The target is a DUF1822 family protein from Okeania: MFCIPILPGKTEFSVPPDVPDNIIGFVAVQFEQVLDKAKVLGYFPVKNVDNLPETIPLEKLQPLDNLFAILEELKLQNESEVLEINVLELLKQGINELAEQIGWLLRNKKTDLAFDKEVGTKELEIPTDNFLSKQLKIAGQYFILRVISRVKDGEIIWRFELQNIAVGGLIPAGFKLRLLTEYGENFENNEAVSTHAVEKLYVDVILEPGEGLIWEIEPIPDDFSREILRF

The starting design is an 84-residue minibinder: MKFSEEEKELIAKAFAAKLLENIDKNRDEIKEIKKELEESDDEDDEDEIQKKFSKLTFSNISIDDLIDTPSKGKPEGDYSFDAQ

Modelled complex:
Amino acid sequence: MFCIPILPGKTEFSVPPDVPDNIIGFVAVQFEQVLDKAKVLGYFPVKNVDNLPETIPLEKLQPLDNLFAILEELKLQNESEVLEINVLELLKQGINELAEQIGWLLRNKKTDLAFDKEVGTKELEIPTDNFLSKQLKIAGQYFILRVISRVKDGEIIWRFELQNIAVGGLIPAGFKLRLLTEYGENFENNEAVSTHAVEKLYVDVILEPGEGLIWEIEPIPDDFSREILRF
Amino acid sequence: MKFSEEEKELIAKAFAAKLLENIDKNRDEIKEIKKELEESDDEDDEDEIQKKFSKLTFSNISIDDLIDTPSKGKPEGDYSFDAQ
Repeated sequence: MFCIPILPGKTEFSVPPDVPDNIIGFVAVQFEQVLDKAKVLGYFPVKNVDNLPETIPLEKLQPLDNLFAILEELKLQNESEVLEINVLELLKQGINELAEQIGWLLRNKKTDLAFDKEVGTKELEIPTDNFLSKQLKIAGQYFILRVISRVKDGEIIWRFELQNIAVGGLIPAGFKLRLLTEYGENFENNEAVSTHAVEKLYVDVILEPGEGLIWEIEPIPDDFSREILRF
Repeated sequence: MKFSEEEKELIAKAFAAKLLENIDKNRDEIKEIKKELEESDDEDDEDEIQKKFSKLTFSNISIDDLIDTPSKGKPEGDYSFDAQ
């Protein structure tokens, strides 16, 4: 987006040379004669840089509200951008820069104080002592989403588990934890719903090597961005 | 999602703030432009002054920076975008 300065009394502006191919328009900013005050006049959209005229009349400017609508749509697209992390790689080799930036942490099942150890469950030998955790803020409360591996009958079962971070805290009624295919499709037993306050909400899934999953929670967490977890 | 009126205000201020940054960087040349504006009474002279001013102050702001402006806090000035 290019900012174009306009002196008093001008009725048009010259298009600058060497305009980048990726601009979406010009914003005209009028200055007073002493150059100490400025006012935004409006917006001129650019669809194709190769078709720009040499000058643009100020009467062709659109209200700045048209630019805000475009920015709102682009912000929505950015928020819908899908980030991908590789779960097995993170569990084997440790947290990478991307996973850390989006809030995933590597935790140890034996030393993590917030992880509830299941008593008497010895049917599976777990291939790793670690799991992934992500703190979420949902409807004014803090929760932990965990991605946990278990081995049962020679198969790896993956658990996505939501729990309130507060000691003795519960998940309110009406929460949903949903898994989708990497294409956004539902599958059998992909959703858990709290019909009353519960300690944990979880979905168990068996995955083929290289499969991707998307997770969703209702109500939507603060700062939520859709992620693909690659297994 | 919609920007609030306060958020729209911050985004609008960012355009003027970018131009004011270039004015500050080119203070000596801007002083000369101010003198030329005061002395000018010819339309051709004003067009030449406009070209000089544009060359010194023309600015690009990325779309990502504009979208993120409400999160970065308020630039100085009001909606009139006062210059120092």

The site includes the target's N-terminal strand from M1, a hydrophobic surface around P5, L7, V27, F31 and L35, and a helical face running from L64 to E79. All structures and binding outcomes here are computed rather than measured. Each candidate is built on, and compared with, the incumbent, the best design so far. Swaps always name binder residues.

## Candidate 1: A12S/I33R/D47N/F81Y

Binder A12 grazes target V40 and L64, and I33 grazes target L35. D47 forms a salt bridge with target K10, and F81 rests on target V40.

With these swaps, predicted binding goes down sharply, and the starting design stays. The binder can no longer be placed reliably, so there are no new contacts to show which swap is responsible.

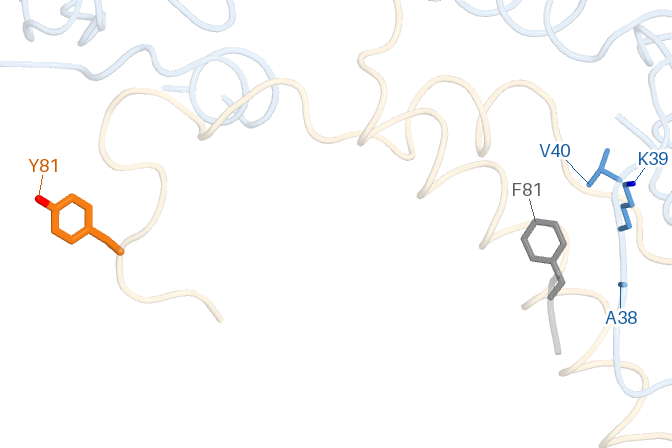
F81Y is overlaid on the earlier pose near target A38, K39 and V40, with the old side chain gray, the new one orange and target residues blue. Only one of the repeated predictions is pictured each time, with dashes for its possible hydrogen bonds; the text counts only contacts that most of the models share.

## Candidate 2: I61V/S80K

Binder I61 pairs its backbone with target M1 and touches target C3. S80 makes a backbone hydrogen bond with target A38.

Carrying both swaps, the binder is predicted to bind worse than the incumbent. V61 keeps its hydrogen bond but loses C3, K80 finds no stable partner, and binder F81 leaves target V40. A loosened tail may be the cause, though neither swap is isolated.

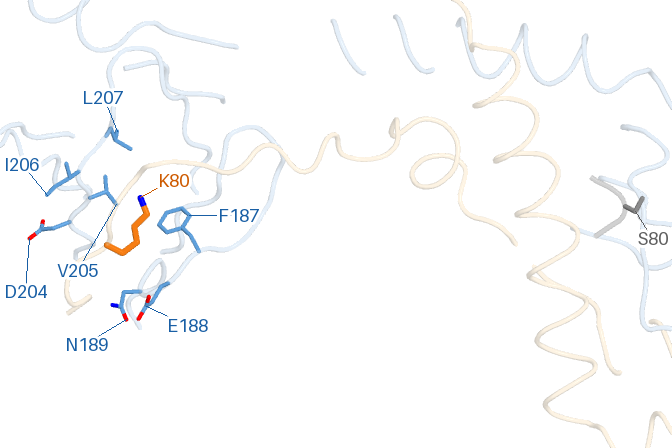
S80K is shown with target F187 to N189 and D204 to L207, the old binder overlaid on the new pose.

## Candidate 3: F53L/S59Y

Binder F53, in helix 3, sits among target P5, L7, F31 and L35. S59, in the binder's strand, pairs its backbone with target C3.

Against the incumbent, this variant's modelled hold is looser. L53 no longer reaches F31, while Y59 keeps the pairing and adds packing against C3. The smaller leucine probably underfills the hydrophobic patch, and a new salt bridge from binder D82 to target K39 does not rescue the design.

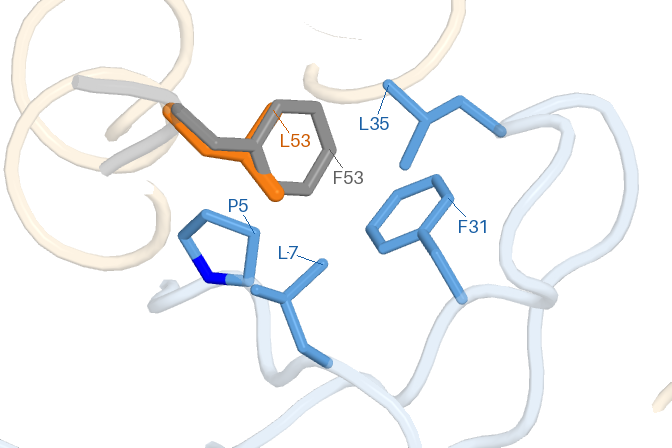
F53L is shown with target P5, L7, F31 and L35.

## Candidate 4: L37Q/T57I/D82E/A83G

Binder L37, in helix 2, leans on target L7, and T57 grazes target P5. D82 and A83 have no lasting contacts.

The predicted outcome is a loss of affinity. I57 gains packing against target P5 and F31, but Q37 only brushes L7, and binder K34 loses its hydrogen bond to the backbone of target V34. E82 and G83 remain unengaged. Polar glutamine beside a hydrophobic surface may outweigh the added packing.

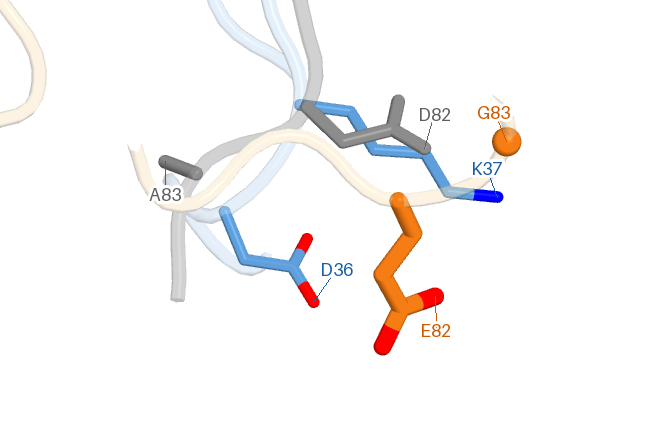
D82E/A83G is shown with target D36 and K37, the old binder overlaid on the new pose.

## Candidate 5: F58S/D64Q

Binder F58, just before the strand, lies against target F2 and P16. D64, in helix 4, hydrogen-bonds to target N78.

This variant shows better predicted binding and becomes the incumbent. S58 keeps F2 but gives up P16, and neutral Q64 preserves the bond to N78. The contacts do not explain the gain, and neither swap can be credited alone.

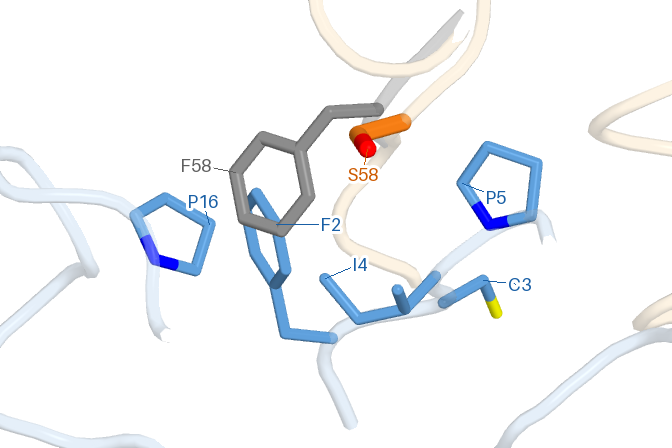
F58S is shown with target F2 to P5 and P16.

## Candidate 6: F15R/L19I

Both positions lie in helix 1. F15 touches target M1, C3, V27 and L67, while L19 touches target C3, P5, V29 and F31.

Predicted binding falls steeply with this pair, and no reliable complex emerges. Burying arginine's charge among nonpolar residues is the likeliest problem, although the β-branched I19 could contribute.

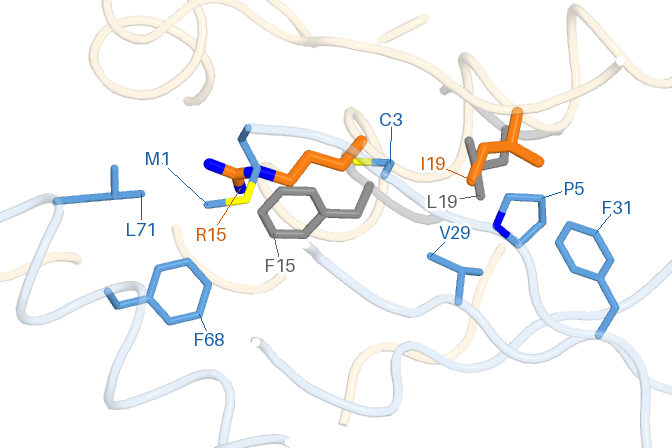
F15R/L19I is shown with target M1, C3, P5, V29, F31, F68 and L71.

## Candidate 7: K2R/L37I

Binder K2 rests against target E72, and L37 against target L7 and L35.

Carrying these swaps, the binder is expected to bind much like the incumbent, which stays. R2 still meets E72, and I37 keeps its partners while adding target Q33. Preserving charge at one position and hydrophobicity at the other plausibly explains the tolerance.

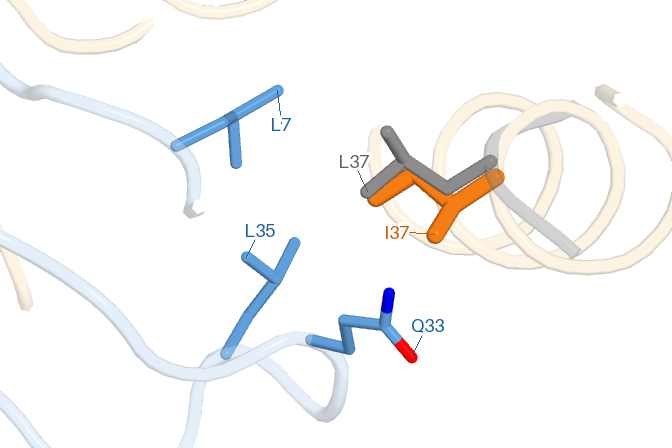
L37I is shown with target L7, Q33 and L35.

## Candidate 8: K8M/Q50M

Binder K8 lies on target F68. Q50, in helix 3, hydrogen-bonds to the backbone of target P5 and L7 and touches target L7 and K10.

The computed hold is looser than the incumbent's. M8 keeps F68, M50 settles against target P5, I6 and L7, and binder E46 gains a salt bridge with K10. Methionine cannot reproduce glutamine's hydrogen bonds, which probably accounts for the loss.

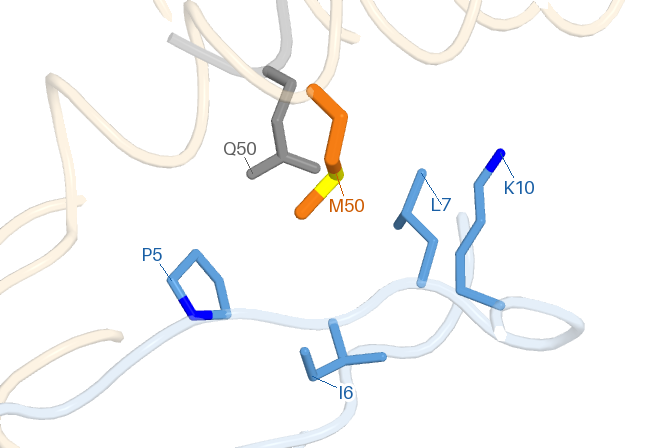
Q50M is shown with target P5, I6, L7 and K10.

## Candidate 9: F3L/K8E/T57I/Q64E

Binder F3 lies across target L71, E72 and K75, its backbone hydrogen-bonded to E72. K8 touches target F68, T57 grazes target P5, and Q64 bonds to target N78.

The prediction for this set is reduced affinity. L3 keeps E72 but trades L71 and K75 for F68. E8 sits near the acidic target D65 and E72, and E64 loses N78. Charge repulsion and lost helix contacts may outweigh the packing that I57 again adds on target P5 and F31.

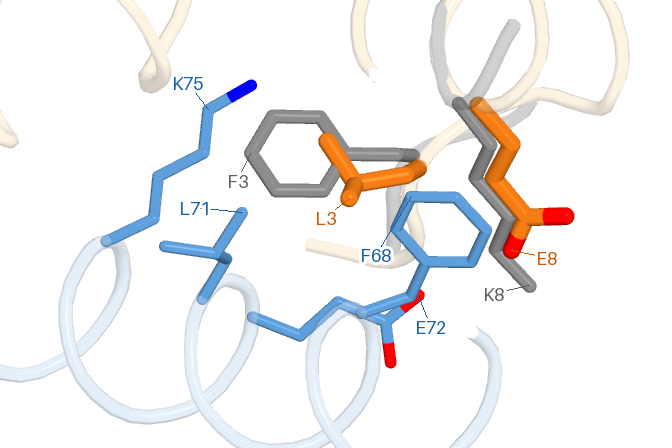
F3L/K8E is shown with target F68, L71, E72 and K75, the old binder overlaid on the new pose.

## Candidate 10: F3R/I67V

Binder F3 and I67 both touch target L71 and K75. F3 also meets target E72, and I67 target L74.

This variant shows far poorer predicted binding. R3 forms a salt bridge with E72 but sits close to the positive K75. Both swapped positions lose L71, as does binder I63, suggesting that a charge pair cannot replace hydrophobic cover on this helix.

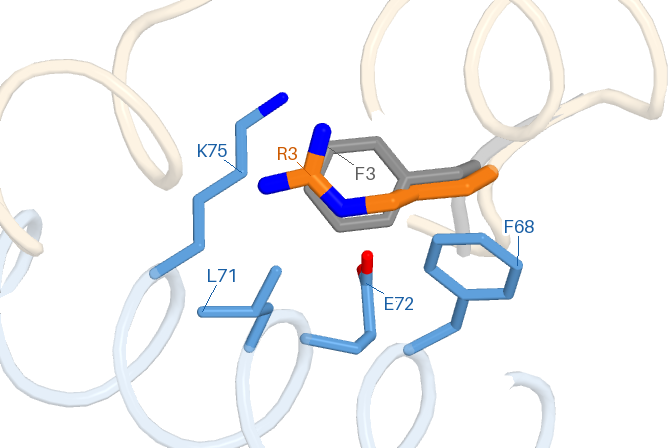
F3R is shown with target F68, L71, E72 and K75, the old binder overlaid on the new pose.

## Candidate 11: F3L/F15Q/L66E/F81L

Binder F3 covers target L71, E72 and K75, and F15 contacts target M1, C3, V27 and L67. L66 touches target M1 and L71, while F81 now rests on target L64.

With these swaps, modelled binding drops a long way. L3 again shifts toward target F68, Q15 keeps only C3 and V27, E66 loses L71, and L81 merely brushes target V40. Polar groups at the formerly hydrophobic positions 15 and 66 are plausible causes.

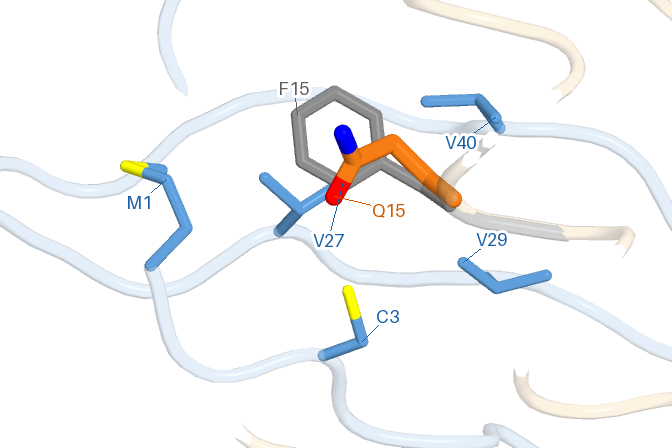
F15Q is shown with target M1, C3, V27, V29 and V40, the old binder overlaid on the new pose.

## Candidate 12: M1H/F15W

The binder's own M1 grazes target E72 and L76. F15 occupies the patch around target C3 and V27.

Carrying this pair, the binder is predicted to bind far worse than the incumbent. H1 stays peripheral. W15 loses target M1 and adds target V40, L64 and F68, while binder L66 and I67 both lose target L71. The bulky indole may wedge helix 4 away from the target.

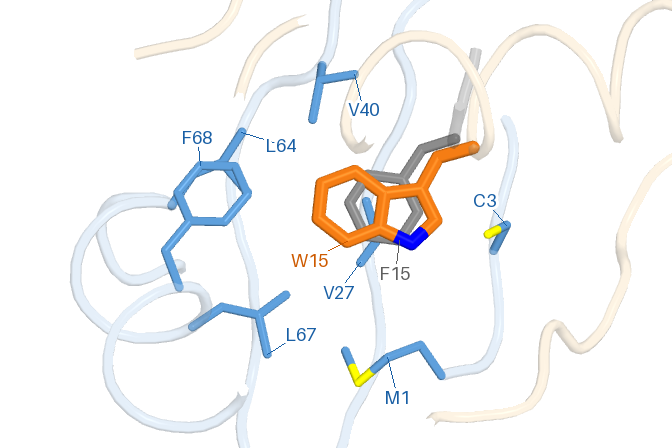
F15W is shown with target M1, C3, V27, V40, L64, L67 and F68.

## Candidate 13: A16G/D47N

Binder A16 lightly contacts target V29 and A38, and D47 makes its salt bridge with target K10.

The predicted hold is neither firmer nor looser, so the incumbent stays. G16 keeps the same light contacts, and N47 hydrogen-bonds to K10. A neutral polar partner seems sufficient there, which suggests that D47N alone does not explain candidate 1.

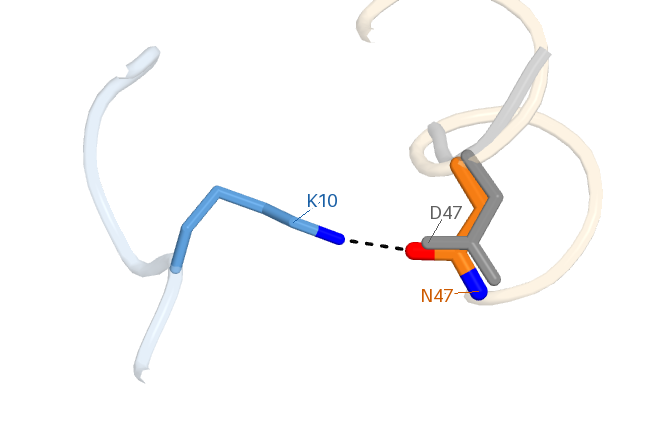
D47N is shown with target K10.

## Candidate 14: M1S/F15L/I61V/D82E

Binder M1 skims the target helix, and F15 touches target M1, C3, V27 and L67. I61 pairs with target M1 and touches C3, while D82 now forms a salt bridge with target K39.

The predicted outcome is a gain of affinity, and all four swaps are carried forward. L15 contacts target C3, V27 and V40, V61 keeps both partners, S1 stays peripheral, and E82 loses the salt bridge. Leucine may fit the nonpolar patch more comfortably than an aromatic ring, but its share of the gain is not isolated.

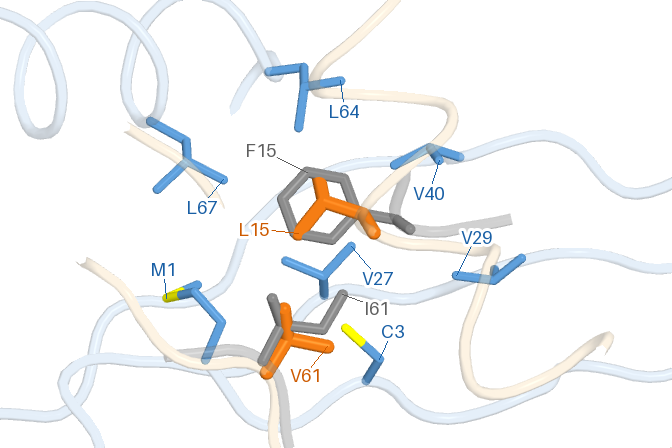
F15L/I61V is shown with target M1, C3, V27, V29, V40, L64 and L67.

## Candidate 15: K8P/F53L

Binder K8, in helix 1, rests on target F68. F53 sits among target P5, L7, F31 and L35.

This variant shows poorer predicted binding. P8 keeps F68, but L53 again loses F31. Binder Q50 trades its backbone partner at target P5 for target E12, and binder V61 leaves target C3. The echo of candidate 3 points to the missing ring, though proline may also strain helix 1.

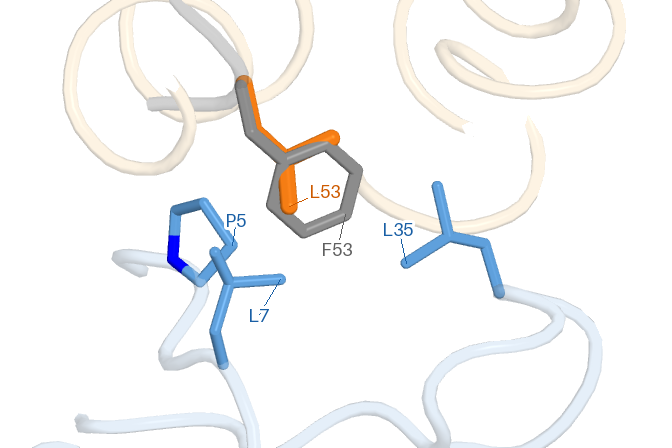
F53L is shown with target P5, L7 and L35, the old binder overlaid on the new pose.

## The resulting design

The best design is candidate 14, which carries M1S/F15L/F58S/I61V/D64Q/D82E and is predicted to bind far better than the start: SKFSEEEKELIAKALAAKLLENIDKNRDEIKEIKKELEESDDEDDEDEIQKKFSKLTSSNVSIQDLIDTPSKGKPEGDYSFEAQ

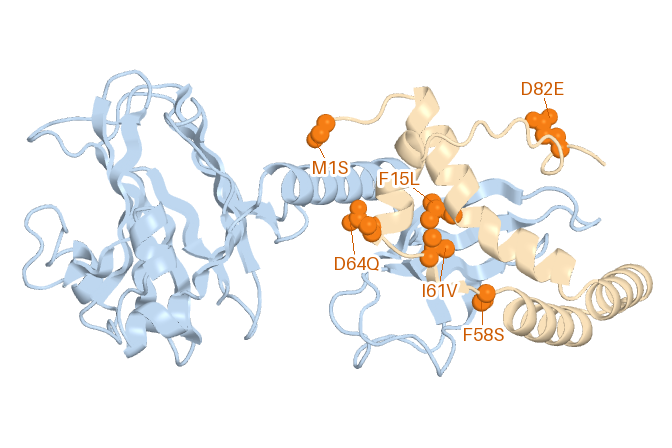
The final complex shows the target in pale blue and the binder in pale orange, with side chains that differ from the start as orange spheres.

## What this target wants

The predictions favor a short strand, binder positions 59 to 61, paired with target M1 to C3 and flanked by hydrophobic packing. Since every candidate combines swaps, preferences at single positions are inferences.

Around target C3, V27 and F31, they favor a medium aliphatic residue at binder position 15, with L19, L20 and I23 alongside. Near target L7, they favor phenylalanine at 53, leucine or isoleucine at 37, and glutamine at 50 to bond with the target backbone. On the target helix, binder F3, I63, L66 and I67 should keep target L71 covered. Neutral amides appear adequate at binder 47 and 64, and 58 needs no ring.

Designs are predicted to fare worse with charged, polar or oversized side chains at binder 15, charges at 3 or 66, leucine at 3 or 53, or an acid at 8 beside target D65 and E72. Added salt bridges do not rescue the designs that lose packing on target F31 or L71.